# Shaping an antibody Fv against VP2129

The binder covers a mostly helical surface of VP2129, a UPF0352 protein from Vibrio parahaemolyticus serotype O3:K6. Nonpolar side chains lie among charged ones along the helices, with loops at the margins.

Target sequence: MPITSKYTDEQVEKILAEVALVLEKHAASPELTLMIAGNIATNVLNQRVAASQRKLIAEKFAQALMSSLETPKTH

Starting Fv: VH: EVTLKESGPALVKPTQTLTLTCTFSGFSLTRGFIGAGWIRQPPGKALEWLANINVNDNKYYNPSLKNRLTISKDTSKNQVVLTMTNMDPVDTATYYCARINFLAMDVWGQGTMVTVSS VL: DIQMTQSPSSLSASVGDRVTITCLASEDIKKSLAWYQQKPGKAPKLLIYAAAILESGVPSRFSGSGSGTDYTLTISSLQPEDFATYYCQQDRTYPWTFGGGTKVEIK

Co-folded model of the target and the binder:
Amino acid sequence: MPITSKYTDEQVEKILAEVALVLEKHAASPELTLMIAGNIATNVLNQRVAASQRKLIAEKFAQALMSSLETPKTH
Amino acid sequence: EVTLKESGPALVKPTQTLTLTCTFSGFSLTRGFIGAGWIRQPPGKALEWLANINVNDNKYYNPSLKNRLTISKDTSKNQVVLTMTNMDPVDTATYYCARINFLAMDVWGQGTMVTVSS
Amino acid sequence: DIQMTQSPSSLSASVGDRVTITCLASEDIKKSLAWYQQKPGKAPKLLIYAAAILESGVPSRFSGSGSGTDYTLTISSLQPEDFATYYCQQDRTYPWTFGGGTKVEIK
Repeated sequence: MPITSKYTDEQVEKILAEVALVLEKHAASPELTLMIAGNIATNVLNQRVAASQRKLIAEKFAQALMSSLETPKTH
Repeated sequence: EVTLKESGPALVKPTQTLTLTCTFSGFSLTRGFIGAGWIRQPPGKALEWLANINVNDNKYYNPSLKNRLTISKDTSKNQVVLTMTNMDPVDTATYYCARINFLAMDVWGQGTMVTVSS
Repeated sequence: DIQMTQSPSSLSASVGDRVTITCLASEDIKKSLAWYQQKPGKAPKLLIYAAAILESGVPSRFSGSGSGTDYTLTISSLQPEDFATYYCQQDRTYPWTFGGGTKVEIK
């Protein structure tokens, strides 16, 4: 596959499954899991995104996170 | 490989309802951070955004067409459907669907030409 | 709604030329801007997002810059395959809006 190809669900699922095994191996709590995820995100932003775009990309990431959360349903 | 393909009628009569289906492969609307949208382009004219949908069924519509558009998804079929009511000759355009990653419309379908004519 | 005014509407240039396309937003869009390339009879292709970030697989001769209301797409050395219409698009607020397009023709 080209290194620049668009990611697929199969690629995402494979990586997520491996990450889940690592978290299970260390018995990571929900709090620790969120800490790890947050640090992965900030490391990518600091290392791969130019400083002038970091805030915009972080805002888009946060918006995507919020819009991906399930809305509570009425009973 | 991520692909999208639009399908629907090539010819629609004025006042009829248009239904377009976007069938996609290599991704689905089952995880967050991904959405799908519809954009149209009249012949020789600029692109116009129509609607977006995400995994949690959040929907956004171009307000100039809001009362005419309905977007929906069928995750079991890897499809997004656009319905547009009361078609008029000015709605003649190529209609595109696109995947929306959280940053941009990163993959587009080939488009389907819809002509509205008596 | 945020209007996107793109200029010029068309231009002619020679292979090897530096080409600059301008996009003006009616209000501050805080770099929330994408550039698309569309060849005749084809779907648009994402070139740049967040005003300046090159989409993977896009040649480095393409670059984007700008902030606030004023944005620019630059092709540093025009190639024959760069014949296309280019569109800017803001995604700061709904509705998402496109510029009118810039048709680039090679002499």

Every structure here is predicted, and every verdict on binding is computed from those models rather than measured. Binder residues carry HC or LC for heavy or light chain, while untagged residues are the target's. Numbering is sequential along each chain.

Initially, HC Phe33 and HC Phe102 lie against Phe61 and Ala64, with HC Leu103 against Ile57 and Lys60. Salt bridges join HC Arg31 to Glu13, LC Asp91 to Lys60 and LC Arg92 to Glu59. Each mutant is built on and compared with the template, the best design so far.

## Mutant 1

With HC F102L + HC L103F + LC A52S, the predicted interaction suffers badly. Exchanging the CDR-H3 ring and its aliphatic neighbour preserves hydrophobicity, yet no reliable pose emerges. Shape may therefore matter over Ile57 and Phe61, though the light-chain substitution could contribute.

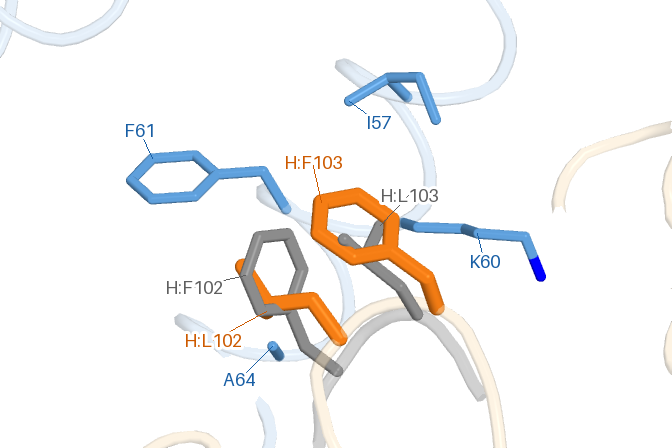
HC F102L + HC L103F near Ile57, Lys60, Phe61 and Ala64, with old side chains gray, new ones orange and target residues blue. Each close-up shows one of several predicted models, with close polar atoms joined by dashes; only those that persist from model to model count as bonds in the text.

## Mutant 2

Owing to HC F102D + HC D106W + LC K31Q, the modelled complex weakens sharply. Its geometry is uncertain, but a carboxylate would be a costly replacement for the ring covering nonpolar Phe61 and Ala64.

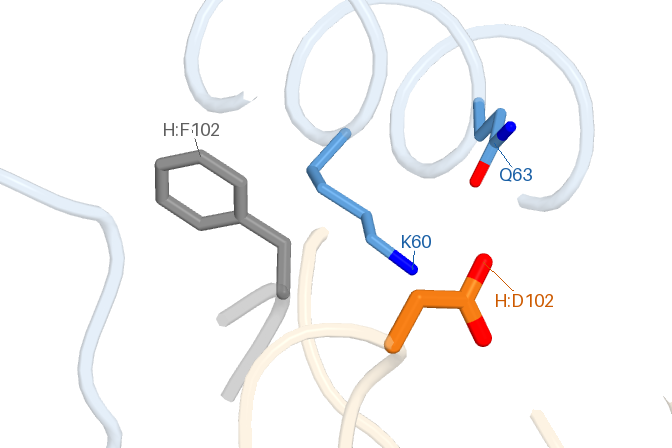
HC F102D with target Lys60 and Gln63, the old binder superposed on the new pose.

## Mutant 3

HC F102Q + LC I53S + LC S56N is predicted to bind far more loosely. Polar groups replace both the ring on Phe61 and the isoleucine on Gln53 and Ile57. Lost nonpolar packing is a plausible cause, although the Fv cannot be placed confidently.

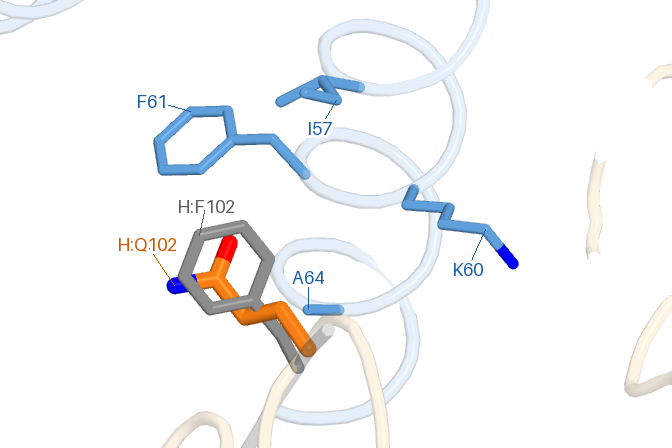
HC F102Q beside target Ile57, Lys60, Phe61 and Ala64.

## Mutant 4

Modelling suggests that with HC N56R + LC K31G + LC S32A the binder gains affinity, and this becomes the template. HC Asn56 hydrogen-bonds to the Ser67 and Leu69 backbone; the longer arginine bonds to the Ser68 backbone and extends along Leu69 and Glu70. The light chain gives up hydrogen bonds to Ser52 and Lys60, while LC Ala32 settles against Leu56, a natural partner for a methyl group. Either region could supply the gain.

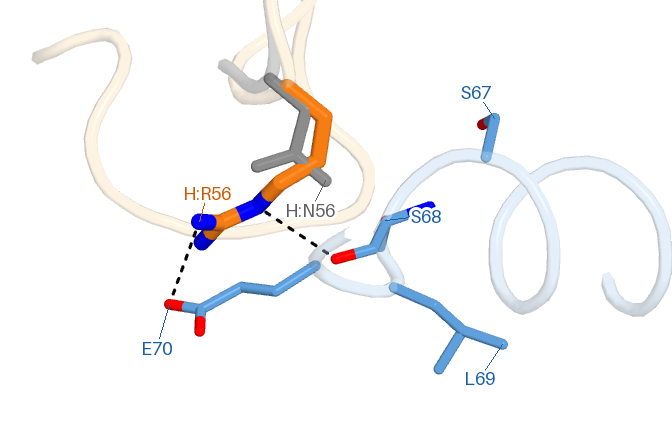
HC N56R along target Ser67, Ser68, Leu69 and Glu70.

## Mutant 5

With HC R31I + LC G31K + LC E55D, the computed interaction suffers. HC Ile31 still rests on Val12 and Glu13 but cannot form the arginine's salt bridge. A new bridge from LC Asp55 to Lys6 and the restored bond from LC Lys31 to Ser52 apparently do not compensate.

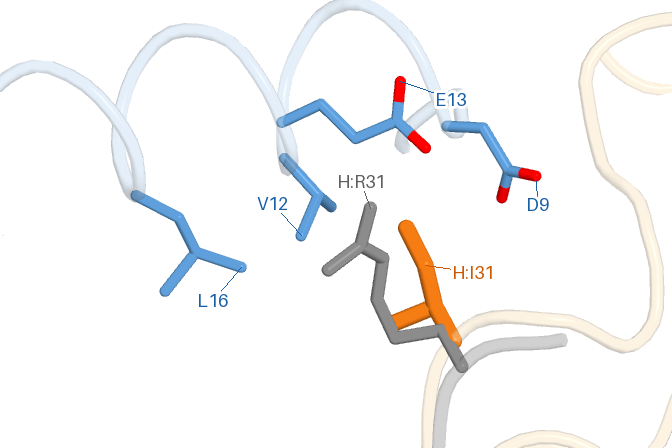
HC R31I facing target Asp9, Val12, Glu13 and Leu16.

## Mutant 6

HC F33D + HC R56S + LC A50F greatly weakens the predicted complex. No trustworthy pose remains. Aspartate probably suits Phe61, Ala64 and Leu65 much less than the ring it replaces, and serine lacks the arginine's reach toward Glu70.

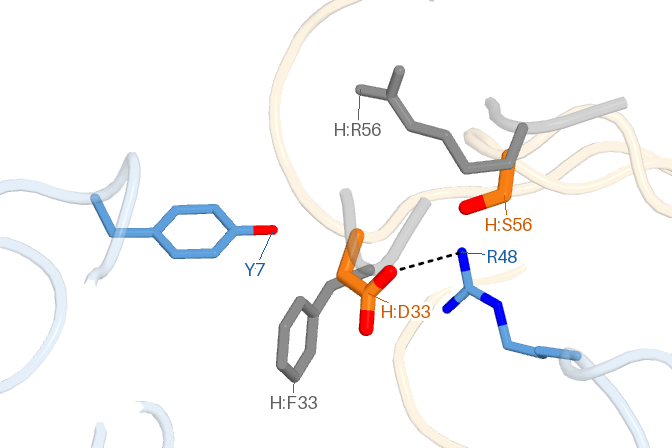
HC F33D + HC R56S with target Tyr7 and Arg48, the old binder overlaid on the new pose.

## Mutant 7

HC R56K + HC N101K + HC L103W is expected to bind much more loosely. Lysine keeps the arginine's charge without its hydrogen-bonding geometry, and tryptophan may crowd Ile57 and Lys60. With the docking unresolved, both explanations are tentative.

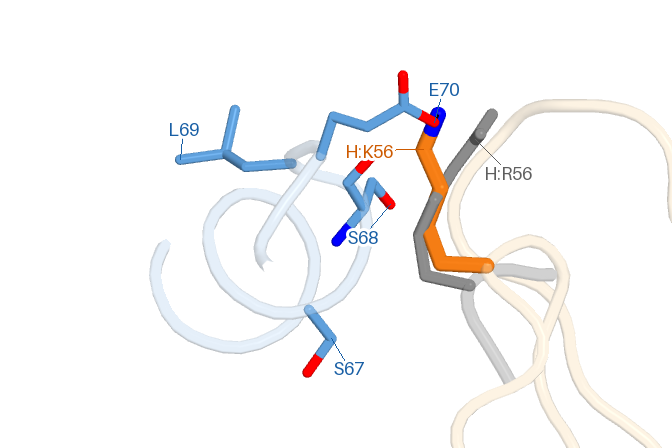
HC R56K near target Ser67 through Glu70.

## Mutant 8

In the model, HC R31I + HC R56N + HC L103F costs affinity. The Glu13 salt bridge and the packing against Glu70 disappear, and HC Phe103 meets Ile57 but not Lys60. HC Asn56 adds backbone hydrogen bonds, reaching even His75, so extra bonds alone seem a poor guide.

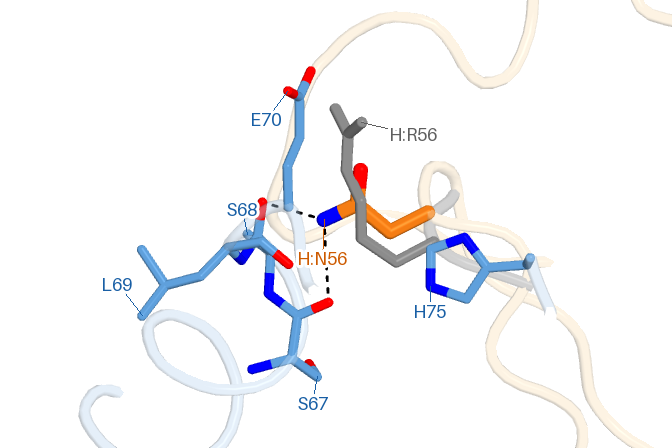
HC R56N with target Ser67 through Glu70 and His75.

## Mutant 9

With HC S28N + LC G31F + LC Y49N, the predicted interaction deteriorates severely. The substitutions alter a hydrogen-bond partner of Asp9, add bulk near Leu56 and remove a framework ring near Ile57. No dependable structure tells their effects apart.

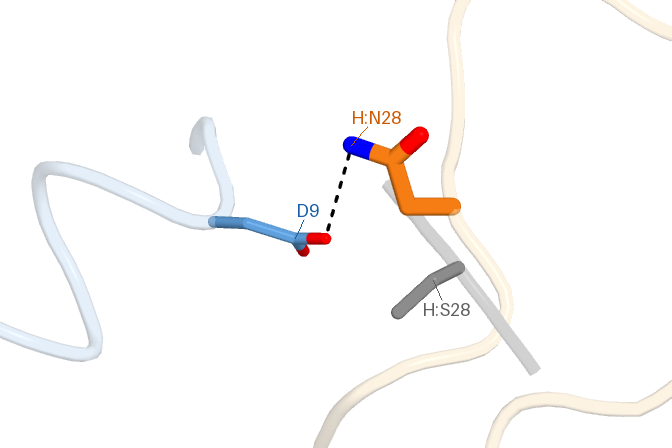
HC S28N beside target Asp9.

## Mutant 10

Owing to HC S28T + HC V55L + HC N101T, the modelled complex strengthens slightly, and all three carry forward. HC Thr28 keeps the hydroxyl and the bonds to Asp9, while HC Thr101, like the asparagine, only grazes Tyr7. HC Leu55 reaches Ser68, which the shorter valine does not; this may help, even as HC Leu103 leaves Lys60.

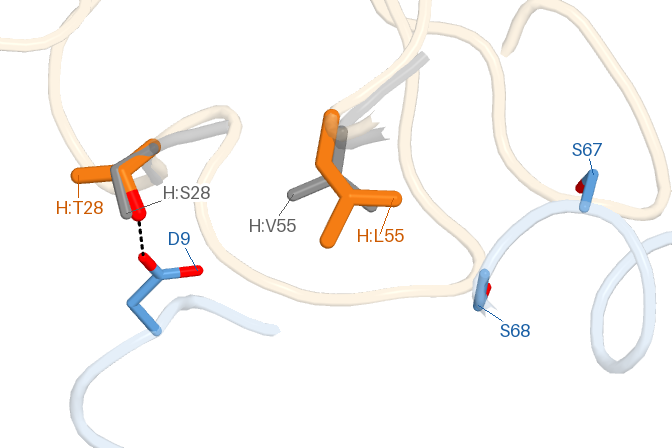
HC S28T + HC V55L with target Asp9, Ser67 and Ser68.

## Mutant 11

HC R56N + HC T101N + LC G31K is predicted to be looser than the template. These reversions recover bonds to the backbone of Ser52, Ser67 and Leu69 but surrender the arginine's hold on Ser68 and Glu70, which may be worth more. HC Ile34 also leaves Tyr7.

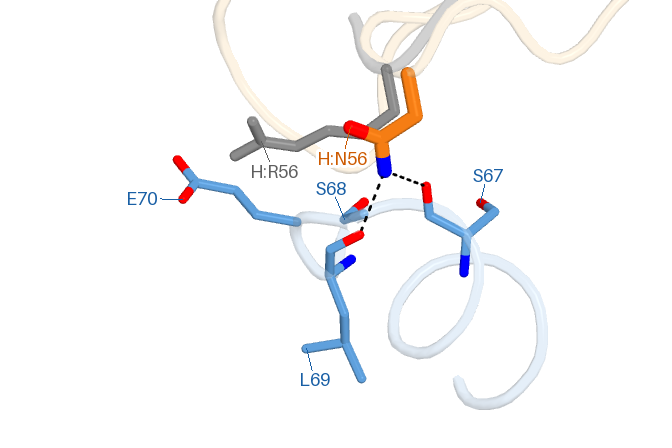
HC R56N alongside target Ser67 through Glu70.

## Mutant 12

Modelling indicates a large loss of affinity upon HC R99F + HC L103K + LC S56Q. The pose is unreliable, but a phenyl ring cannot reproduce the arginine's hydrogen bond to the Tyr7 backbone, and lysine would bring charge against nonpolar Ile57.

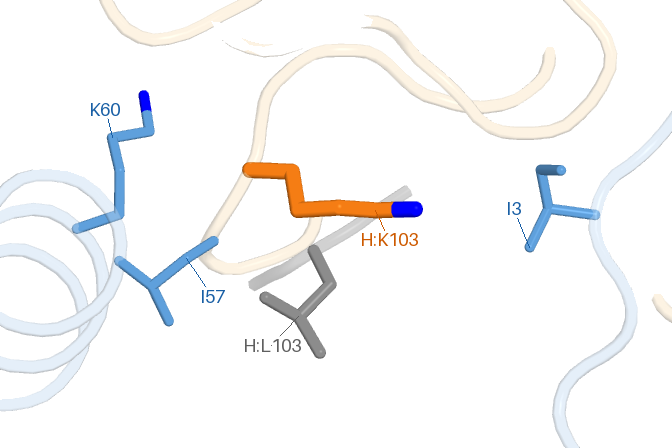
HC L103K among target Ile3, Ile57 and Lys60.

## Mutant 13

With HC T101N + LC G31L + LC A32S, the computed interaction is essentially unaffected, and the template stays. LC Ser32 loses the alanine's packing on Leu56, LC Leu31 merely brushes the surface, and HC Leu103 regains Lys60. This edge appears fairly tolerant.

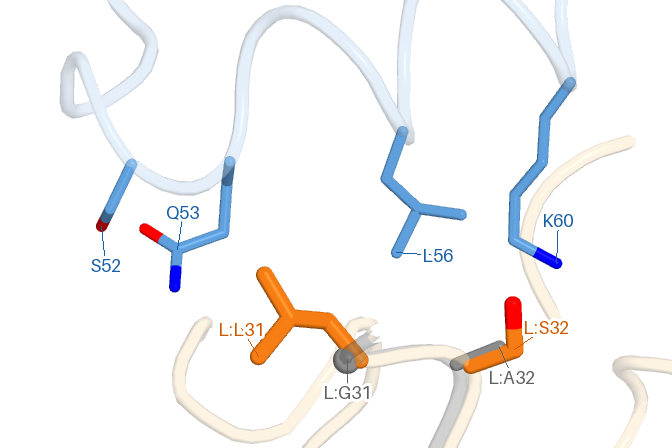
LC G31L + LC A32S near target Ser52, Gln53, Leu56 and Lys60.

## Mutant 14

HC F33L + HC L55H + LC I53S weakens the predicted complex drastically. HC Leu33 keeps Ala64 but no longer reaches Phe61 or Leu65, suggesting that leucine underfills this patch. LC Ser53 trades packing on Gln53 and Ile57 for a hydrogen bond to Gln53. HC His55 still meets Ser68, but HC Arg56 loses its bond there and approaches the like-charged Lys73.

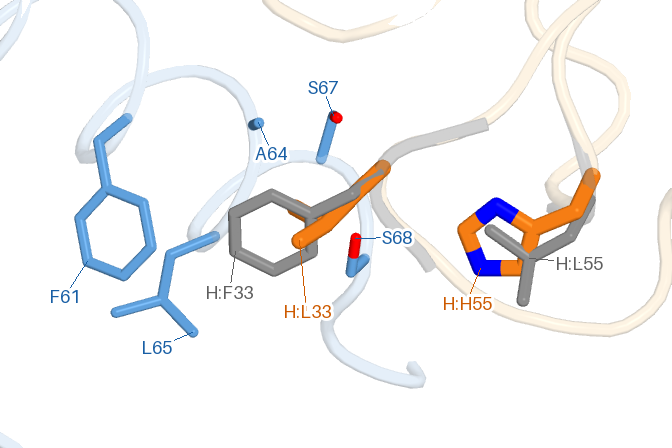
HC F33L + HC L55H against target Phe61, Ala64, Leu65, Ser67 and Ser68.

## Mutant 15

HC F27K + HC N54L + LC A52Y is expected to bind far more weakly. Leucine lacks the amide with which HC Asn54 bonds to the Ser67 backbone. HC Phe27 hardly contacts the target, but may support its own loop. Without a credible pose, the cause stays open.

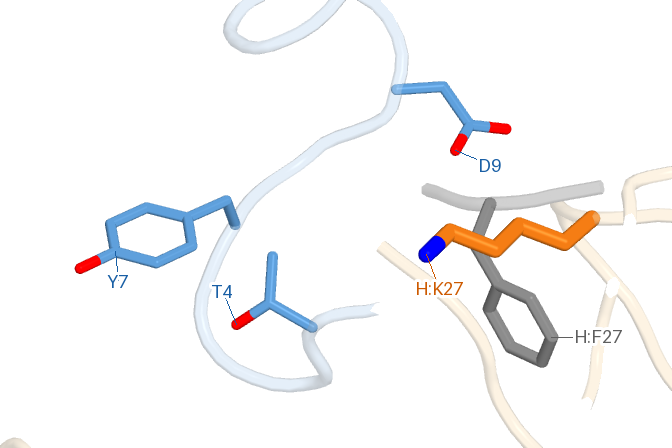
HC F27K near target Thr4, Tyr7 and Asp9.

## Mutant 16

Modelling suggests that HC T28Y + HC L103I + HC D106Y lowers affinity. HC Tyr28 retains the backbone bond to Asp9 but loses the side-chain one, and HC Ile103 shifts from Ile57 to Ile3. HC Tyr106 picks up Ser5 as HC Val107 leaves Lys6. The new N-terminal contacts seem a poor exchange.

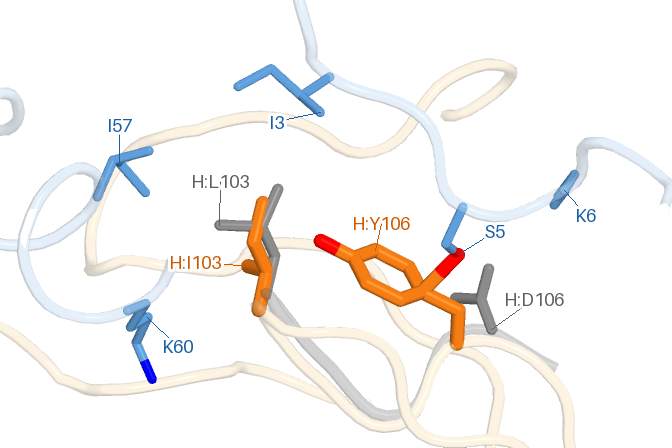
HC L103I + HC D106Y with target Ile3, Ser5, Lys6, Ile57 and Lys60.

## Mutant 17

With HC R99Y + LC A50H + LC E55Q, the predicted interaction suffers heavily. The mutant removes the arginine bonded to Tyr7 and the charge paired with Lys6, while histidine may crowd Leu56 and Ile57. No convincing arrangement emerges to show which matters most.

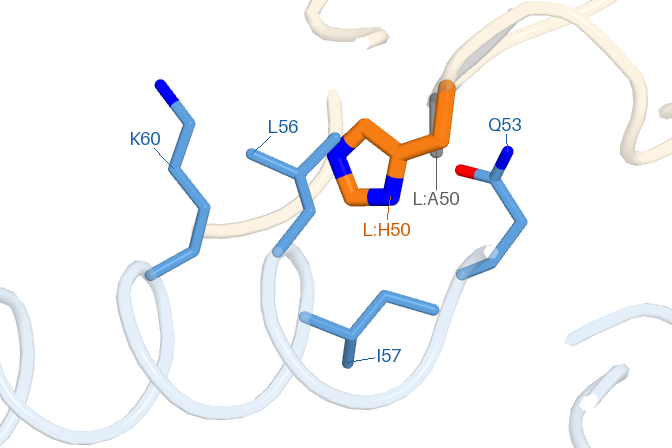
LC A50H facing target Gln53, Leu56, Ile57 and Lys60.

## Mutant 18

Owing to HC N58Q + HC Y60E + HC I100V, the modelled complex strengthens a little and becomes the template. The longer HC Gln58 rests on Ser67, which asparagine only skims, and LC Ala50 closes onto Ile57. The other substitutions make no persistent target contact, so any contribution is presumably indirect.

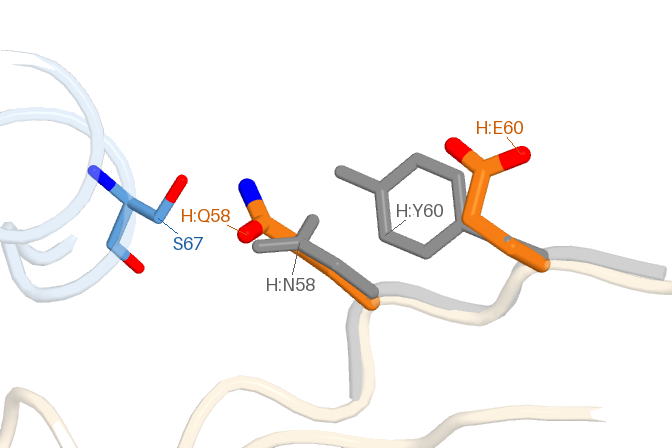
HC N58Q + HC Y60E with target Ser67.

## Mutant 19

HC T101N + LC A32S + LC T93K is predicted to be on par with the template, which is retained. LC Ser32 swaps packing on Leu56 for a hydrogen bond to Lys60, perhaps an even trade. HC Asn101 remains marginal at Tyr7, and LC Lys93 finds no steady partner.

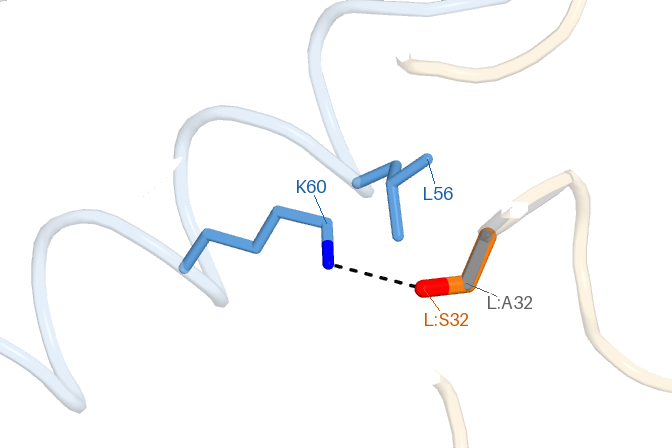
LC A32S beside target Leu56 and Lys60.

## What this target wants

The best design is mutant 18, which incorporates mutants 4 and 10: HC S28T + V55L + N56R + N58Q + Y60E + I100V + N101T, with LC K31G + S32A. It is predicted to bind far better than the start, with moderate confidence in its interface.

Final Fv: VH: EVTLKESGPALVKPTQTLTLTCTFSGFTLTRGFIGAGWIRQPPGKALEWLANINLRDQKEYNPSLKNRLTISKDTSKNQVVLTMTNMDPVDTATYYCARVTFLAMDVWGQGTMVTVSS VL: DIQMTQSPSSLSASVGDRVTITCLASEDIKGALAWYQQKPGKAPKLLIYAAAILESGVPSRFSGSGSGTDYTLTISSLQPEDFATYYCQQDRTYPWTFGGGTKVEIK

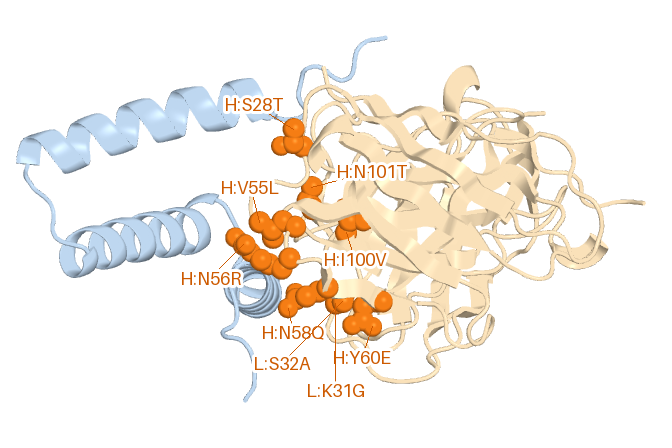
The final complex, with the target pale blue, the binder pale orange and side chains that differ from the start as orange spheres.

Since substitutions always come in groups, individual preferences are inferences. The predictions favor a nonpolar centre: phenylalanines at HC 33 and HC 102 covering Phe61, Ala64 and Leu65, with HC Leu103 and LC Ile53 on Ile57.

Around it, they favor a small hydroxyl side chain at HC 28 for Asp9, HC Arg99 for the Tyr7 backbone, and the reach of HC Leu55 and HC Gln58 toward Ser68 and Ser67. Complementary charges line the rim: HC Arg31 with Glu13, HC Arg56 with Glu70, LC Glu55 with Lys6, and the untested LC Asp91 and LC Arg92 with Lys60 and Glu59. LC 32 appears to accept alanine or serine.

The predictions argue against making the central side chains polar, changing their shape even conservatively, or giving up the interface arginines for additional backbone hydrogen bonds.